Nanobody Replacements Against a Staphylococcaceae Stress Protein

The target is a stress protein from the Staphylococcaceae, or possibly one domain of it.

Target sequence: MKIKLLSATILSTTLLLTACGGNEGKNDAQTEQKQKEVTIDTLIKSFDDKGLSVKDVKKMSHEDFGPAPMKSKEAKQFVVEKDMNARLFYYDNENDLKEMKKYYDQLGKESAMLFSHTYAKGKFLIQANGSIDEKVFKKYTDVMDKEIK

The binder is a nanobody of 125 residues, numbered sequentially along the chain.

Starting sequence: EVQLLESGGGLVQPGGSLRLSCAASGRTSSIALVGWFRQAPGKGREFVATILMVLPPPYYGDSVKGRFTISRDNSKNTAYLQMNSLRAEDTAVYYCAASPNAFIRPSDEGNWDYWGQGTQVTVSS

Computed backbone of the complex, before any changes:
Amino acid sequence: MKIKLLSATILSTTLLLTACGGNEGKNDAQTEQKQKEVTIDTLIKSFDDKGLSVKDVKKMSHEDFGPAPMKSKEAKQFVVEKDMNARLFYYDNENDLKEMKKYYDQLGKESAMLFSHTYAKGKFLIQANGSIDEKVFKKYTDVMDKEIK
Amino acid sequence: EVQLLESGGGLVQPGGSLRLSCAASGRTSSIALVGWFRQAPGKGREFVATILMVLPPPYYGDSVKGRFTISRDNSKNTAYLQMNSLRAEDTAVYYCAASPNAFIRPSDEGNWDYWGQGTQVTVSS
Repeated sequence: MKIKLLSATILSTTLLLTACGGNEGKNDAQTEQKQKEVTIDTLIKSFDDKGLSVKDVKKMSHEDFGPAPMKSKEAKQFVVEKDMNARLFYYDNENDLKEMKKYYDQLGKESAMLFSHTYAKGKFLIQANGSIDEKVFKKYTDVMDKEIK
Repeated sequence: EVQLLESGGGLVQPGGSLRLSCAASGRTSSIALVGWFRQAPGKGREFVATILMVLPPPYYGDSVKGRFTISRDNSKNTAYLQMNSLRAEDTAVYYCAASPNAFIRPSDEGNWDYWGQGTQVTVSS
């Protein structure tokens, strides 16, 4: 019967979220405009909540990027499709982000084999294996657009 | 298929210099990274340096940073390792390696697809 499931669902939803009221401006005097802090981990969770693949999340170090101008404060890698990874970076310095994005984009300009998808929003950069379909990549960047103001 | 051939090894005194060469042949247009590893007797292979074929800068292992310089001449399909201020602990067989993938952890020898036969460097008084 349907009634027992409704009770459990309501409880689960309530516990899920810490979320406060949005900042869309609810009408009531009780409207609370507290934005969640956006981090690499909250973005990965948002990807997962939308059903996007974020398997095998791994913290990355400068050694993992070899010659790349790696100056991010934090970076994590995850699997999008078999043998096709994405990397998510956070920067204190917007110029360092732009330098890393330019590096990836220049590799793809020099050789089609070295192409990768890149997208920057705020202080975050995502880079993904170039064989990942553009429509799949867009699902990740759409989440970033919603979460990063 | 890519083939790599090292040369330039030899015997040198501490504080001396050597220049190693790695000539690539075959499908060299598919190479994204060229690197150097070394193996001292009884030890595993240690990452030394790598360079992209299409963009600077190079990348170095900590033990050689400041003393070794990797460079390339794309017109000759050749990478070079200039080794300065050599020490006894630099004694090893030096291997050239190459990968078609630029997005690898360079220190993991399993990430490299092509290997040369090695050239001996001996630093001894």

The site has two main parts. One runs from target Ser61 to Pro67 and includes the acidic pair Glu63 and Asp64. The other is a helix bearing Tyr103, Tyr104, Gln106, Leu107 and Glu110, followed by a loop with Met113 and Leu114. Target strands contribute Arg87 and Gln127.

All structures and binding outcomes here come from computation, and none has been measured. Each mutant is built on the baseline, the best design so far, and compared with it. Replacements are always in the binder.

1. Pro100Met changes a CDR3 proline that only grazes target Met113 and Leu114. Under this replacement, predicted affinity goes down. The methionine finds no lasting partner, and binder Arg105 stops packing against target Asp64, although binder Tyr59 gains a hydrogen bond to target His62. Proline restricts the backbone, so its value here may lie in shaping the loop.

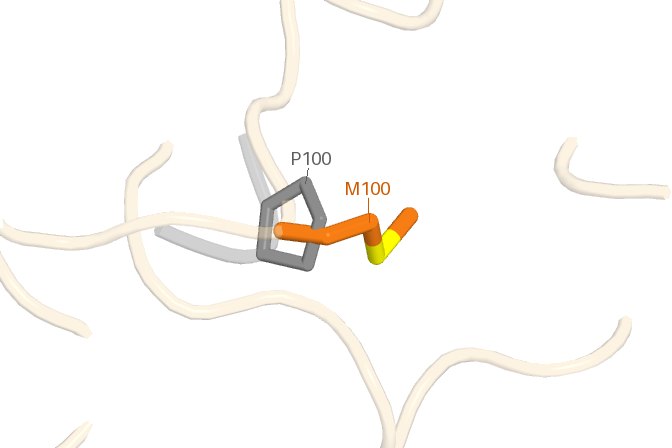
Pro100Met, with the old side chain gray and the new one orange; target residues, blue in the close-ups, are too distant to appear here. The close-ups each come from a single predicted structure, whose polar contacts are dashed; only those that persist from model to model count as bonds in the text.

2. Pro57Ser alters a CDR2 residue in faint contact with target Pro67. Binding is evaluated for the mutant and is predicted to be about the same. The serine rests against Pro67 and hydrogen-bonds to its backbone. Binder Ser107 also bonds to target Glu63, while binder Arg105 loses its packing with target Asp64. Gains and losses may cancel, and the starting design remains the baseline.

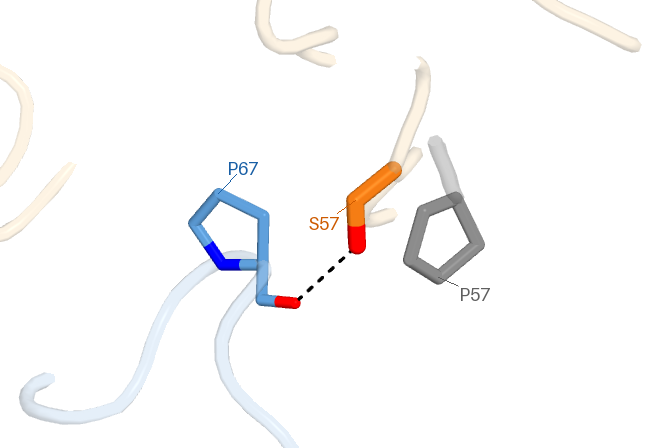
Pro57Ser beside target Pro67.

3. Pro57Ser/Phe103Gln pairs that serine with a change in CDR3, where binder Phe103 lies against target Tyr104 and Leu107. The computed effect on binding is favorable, and both replacements enter the baseline. Gln103 fits against target Phe65, Arg87 and Tyr104 and hydrogen-bonds to the tyrosine. Binder Ser57 again bonds to the target Pro67 backbone, and new hydrogen bonds join the backbones of binder Ile104 and target Gly66, and binder Arg105 to target Ser61. Since the serine alone is neutral, the glutamine probably supplies the gain, at least in its company. An amide can satisfy polar groups that a phenyl ring can only cover.

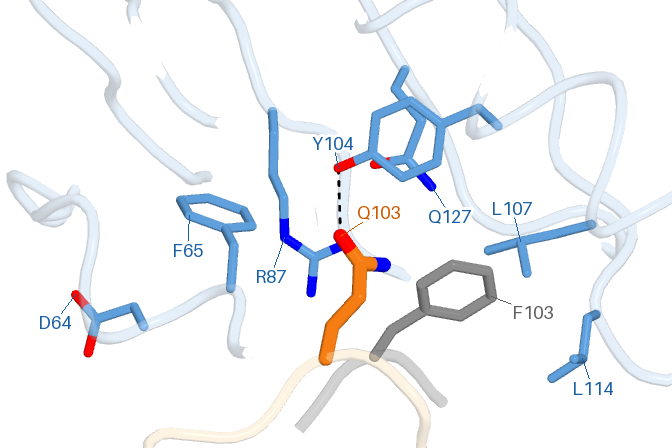
Phe103Gln among target residues including Phe65, Arg87, Tyr104 and Leu107.

4. Pro106Asn replaces a CDR3 proline that sits against target Gly66. Under this change, modelled affinity falls. The asparagine keeps that contact and hydrogen-bonds to the target backbone at Glu63 and Gly66, but binder Leu55 leaves target Tyr103 and binder Tyr59 leaves Gly66. Added hydrogen bonds need not pay off, because they displace bonds to water and here may also cost packing.

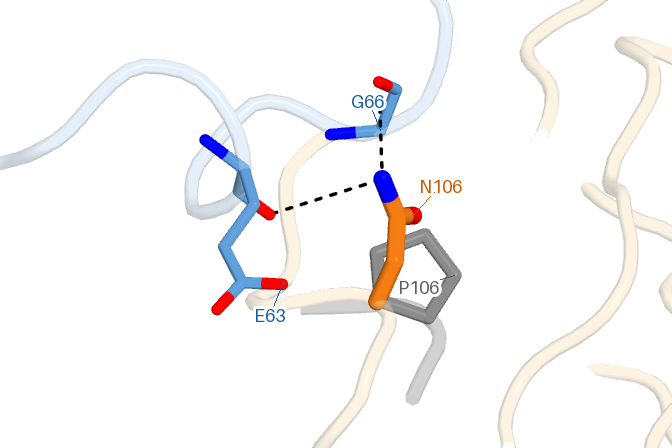
Pro106Asn with target Glu63 and Gly66.

5. Leu55Trp enlarges a CDR2 residue lying along the target helix at Tyr103, Gln106 and Leu107. On evaluation, the replacement hurts predicted binding. Tryptophan retains those partners and reaches Glu110, yet binder Leu52 parts from target Pro67, and the backbone bond between binder Ile104 and target Gly66 disappears. The large ring may push the binder out of position on the other part of the site.

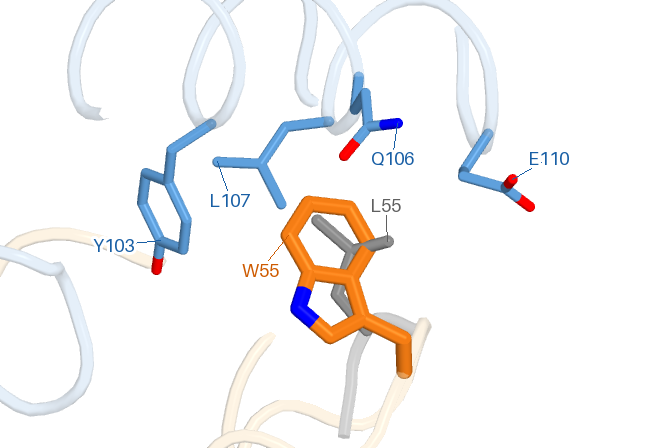
Leu55Trp with target Tyr103, Gln106, Leu107 and Glu110.

6. Pro58Ala changes a CDR2 proline that brushes target Pro67. The predicted effect on binding is favorable, and Ala58 joins Ser57 and Gln103 in the baseline. Alanine hardly touches the target either, so the differences lie elsewhere. Binder Gln103 gains a hydrogen bond to target Arg87, binder Pro106 shifts from target Gly66 to Glu63, and the binder Ser107 backbone bonds to Glu63, while binder Ile104 loses its bond to Gly66. Freeing the backbone plausibly lets the loops settle differently.

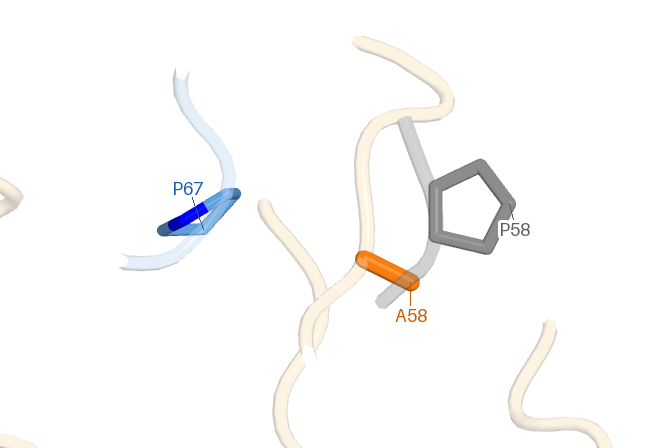
Pro58Ala near target Pro67.

7. Val54Leu/Ser57Thr enlarges two CDR2 residues, which touch target Glu110 and Pro67 respectively. Under the pair, expected affinity goes down. Each keeps its partner, but CDR3 rearranges. Binder Gln103 trades its hydrogen bond to target Arg87 for packing against target Phe65 and Tyr104, and binder Pro106 leaves target Glu63. This partial return to the previous arrangement may explain the loss, which cannot be assigned to either replacement alone.

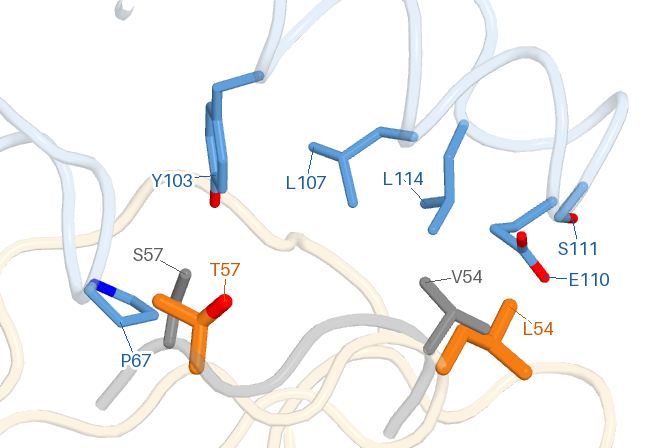
Val54Leu/Ser57Thr with target residues including Pro67, Leu107 and Glu110.

8. Ala102Leu adds bulk at a CDR3 position that just reaches target Leu114. Evaluation predicts that it hurts binding severely. The leucine meets target Leu107, while binder Gln103 loses its hydrogen bond to target Tyr104. A reasonable inference is that the larger side chain disturbs its neighbor, at a cost that the new hydrophobic contact cannot repay.

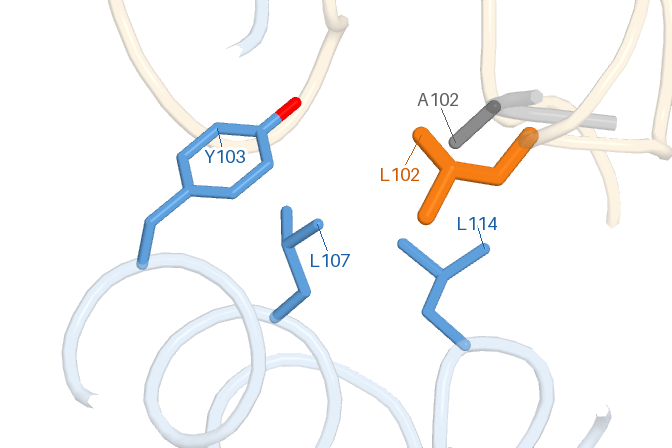
Ala102Leu with target Tyr103, Leu107 and Leu114.

9. Arg105Tyr replaces the CDR3 arginine that forms salt bridges with target Glu63 and Asp64 and a hydrogen bond with Ser61. The effect on modelled binding is strongly detrimental. No reliable arrangement of the complex emerges, so the tyrosine's contacts are unknown. The likely cause is loss of the positive charge that complements the acidic pair.

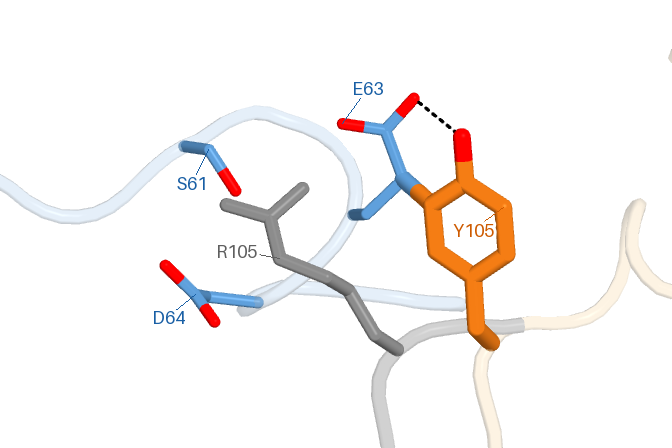
Arg105Tyr with target Ser61, Glu63 and Asp64.

10. Pro100Tyr puts an aromatic ring where the CDR3 proline now skims only target Leu114. Under this replacement, computed affinity drops. Tyrosine makes the same marginal contact, so the contacts do not explain the result. Taken with the methionine mutant, it suggests that the loop benefits from proline's rigidity.

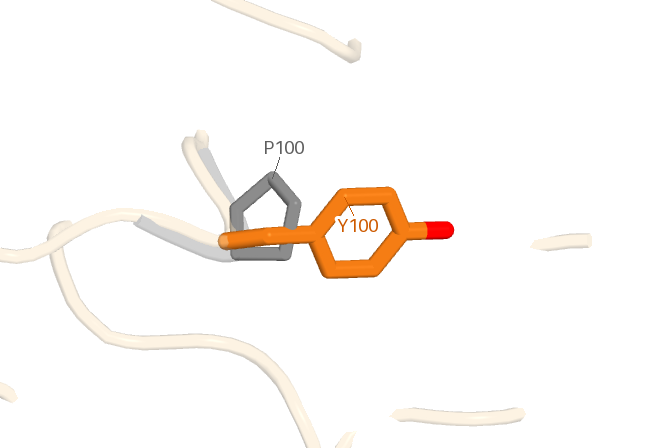
Pro100Tyr, with no target residue near enough to draw.

11. Ser57Tyr/Gln103Trp replaces the serine resting on target Pro67 and the glutamine that hydrogen-bonds to target Arg87 and Tyr104. When evaluated, the pair weakens predicted binding. Tyr57 spreads over target Pro67, Pro69 and Tyr103. Trp103 meets target Leu107 and Leu114 and bonds to Arg87 through its own backbone, but the glutamine's side-chain bonds are gone. Binder Leu55 also loses target Tyr103. More hydrophobic surface seems a poor trade here, though the two replacements cannot be separated.

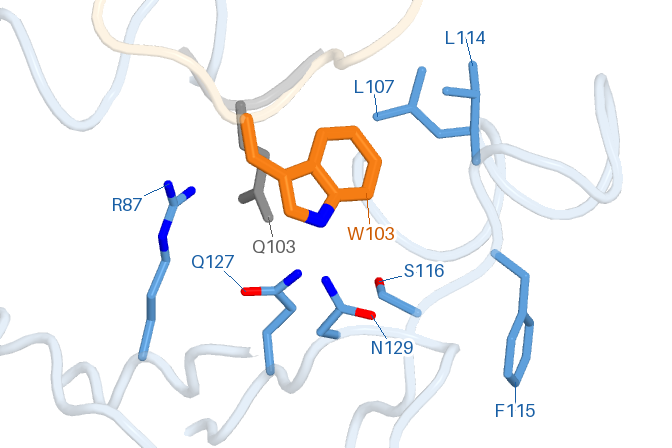
Gln103Trp among target residues including Arg87, Leu107 and Leu114.

12. Thr50Arg places a long, charged side chain at a CDR2 position that lightly touches target Pro67. The predicted effect on binding is highly detrimental, and the binder cannot be placed with confidence. Arginine probably lacks room beside target Gly66 and Pro67, which also offer no opposite charge.

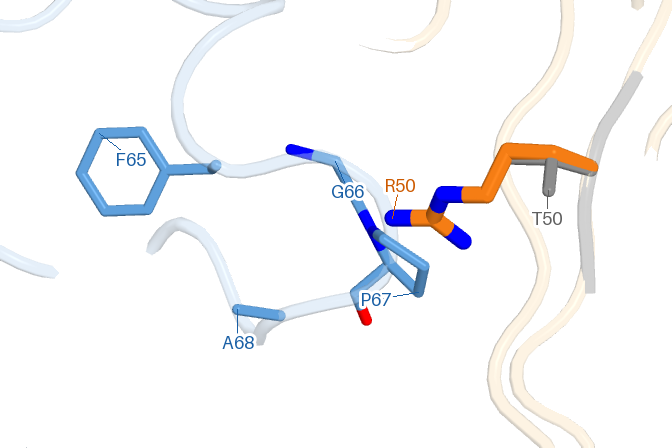
Thr50Arg laid onto the baseline's pose, with target Phe65, Gly66, Pro67 and Ala68.

13. Val54Ala trims the CDR2 side chain that leans on target Glu110. Under this replacement, predicted affinity declines. Alanine still reaches Glu110, but binder Arg105 loses its hydrogen bond to target Ser61. Valine may be about the size this position needs. The earlier leucine is consistent with that idea, although it comes with a second replacement.

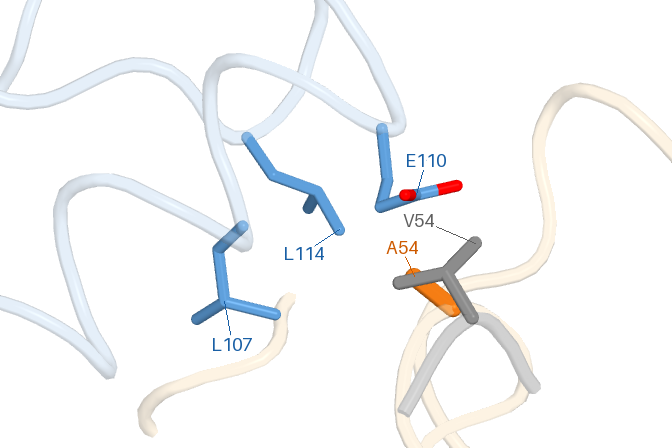
Val54Ala with target Leu107, Glu110 and Leu114.

14. Tyr59Pro replaces a CDR2 ring that covers target His62, Glu63 and Gly66. Binding is evaluated and is predicted to suffer greatly. The mutant yields no trustworthy model of the complex. Proline removes both a broad packing surface and a backbone hydrogen-bond donor, so the damage could be to the interface, the local fold or both.

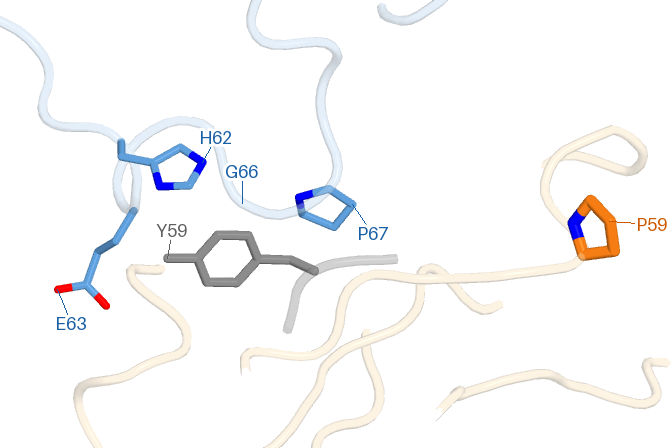
Tyr59Pro laid onto the baseline's pose, with target His62, Glu63, Gly66 and Pro67.

15. Leu52Val shortens a CDR2 residue that spans target Pro67, Tyr103 and Leu107. The computed effect on binding is roughly neutral, and the baseline keeps leucine. Valine gives up only Leu107, while binder Thr50 closes on target Pro67. Binder Gln103 exchanges its bond to target Arg87 for packing against target Phe65 and Tyr104, and CDR3 loses some contact with target Glu63. The added packing may offset these losses.

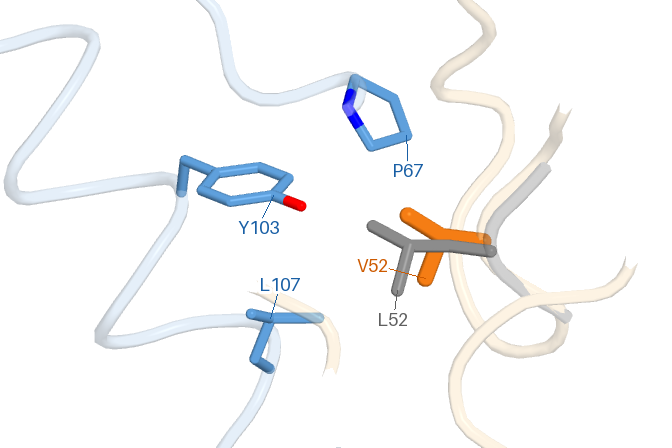
Leu52Val with target Pro67, Tyr103 and Leu107.

16. Leu55Ser/Arg105Lys changes both the leucine on target Tyr103, Gln106 and Leu107 and the arginine at target Ser61, Glu63 and Asp64. Under the pair, modelled affinity falls sharply, and no dependable binding geometry is found. Serine offers little hydrophobic surface, while lysine keeps the charge but lacks arginine's broad array of hydrogen-bond donors. Either could be responsible, so the effect of lysine alone remains open.

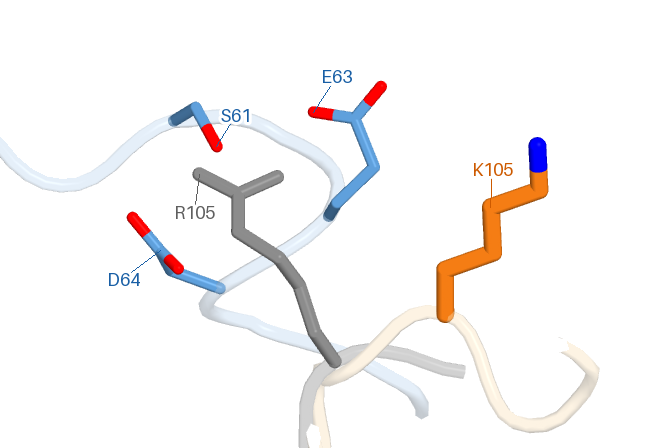
Arg105Lys with target Ser61, Glu63 and Asp64.

17. Ile104Asn puts a polar side chain at a CDR3 position in slight contact with target Glu63. The expected effect on binding is strongly detrimental. Asparagine has no stable target partner. Binder Gln103 now holds target Arg87 only through its backbone, binder Leu33 leaves target Pro67, and binder Arg105 comes near the like charge of target Lys58. The isoleucine probably supports the loop from within and so positions its neighbors.

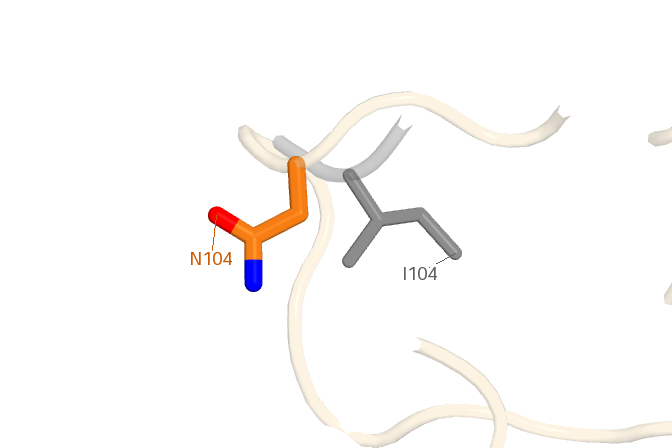
Ile104Asn, with no target residue near enough to draw.

The best design overall is mutant 6, which carries Pro57Ser/Pro58Ala/Phe103Gln. It is predicted to bind far better than the starting design, and its interface is modelled with confidence.

Final sequence: EVQLLESGGGLVQPGGSLRLSCAASGRTSSIALVGWFRQAPGKGREFVATILMVLPSAYYGDSVKGRFTISRDNSKNTAYLQMNSLRAEDTAVYYCAASPNAQIRPSDEGNWDYWGQGTQVTVSS

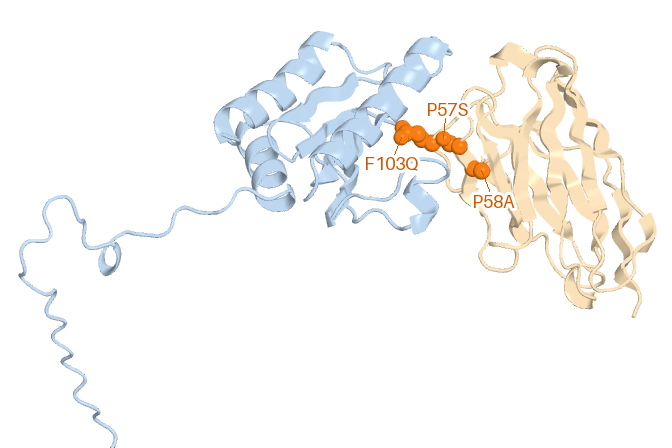
The final complex, with the target pale blue, the binder pale orange and the Pro57Ser/Pro58Ala/Phe103Gln side chains as orange spheres.

Against this target, the predictions favor a binder with polar anchors in CDR3. These are arginine at 105 for target Ser61, Glu63 and Asp64, and glutamine at 103 for target Arg87 and Tyr104, with binder Pro106 and Ser107 also engaging target Glu63. CDR2 supplies much of the packing, through aliphatic side chains on the target helix (leucine or valine at 52, valine at 54, leucine at 55) and tyrosine at 59 over target His62, Glu63 and Gly66. Alanine is favored over proline at binder position 58, next to a small serine at 57. In CDR1, Ala32 and Leu33 touch target Leu114 and Pro67 respectively.

The predictions argue against arginine at binder position 50, added bulk at 55 or 102, proline at 59 and loss of the charge at 105. They also favor keeping binder Pro100 and Ile104, which scarcely touch the target but appear to hold the anchors in place.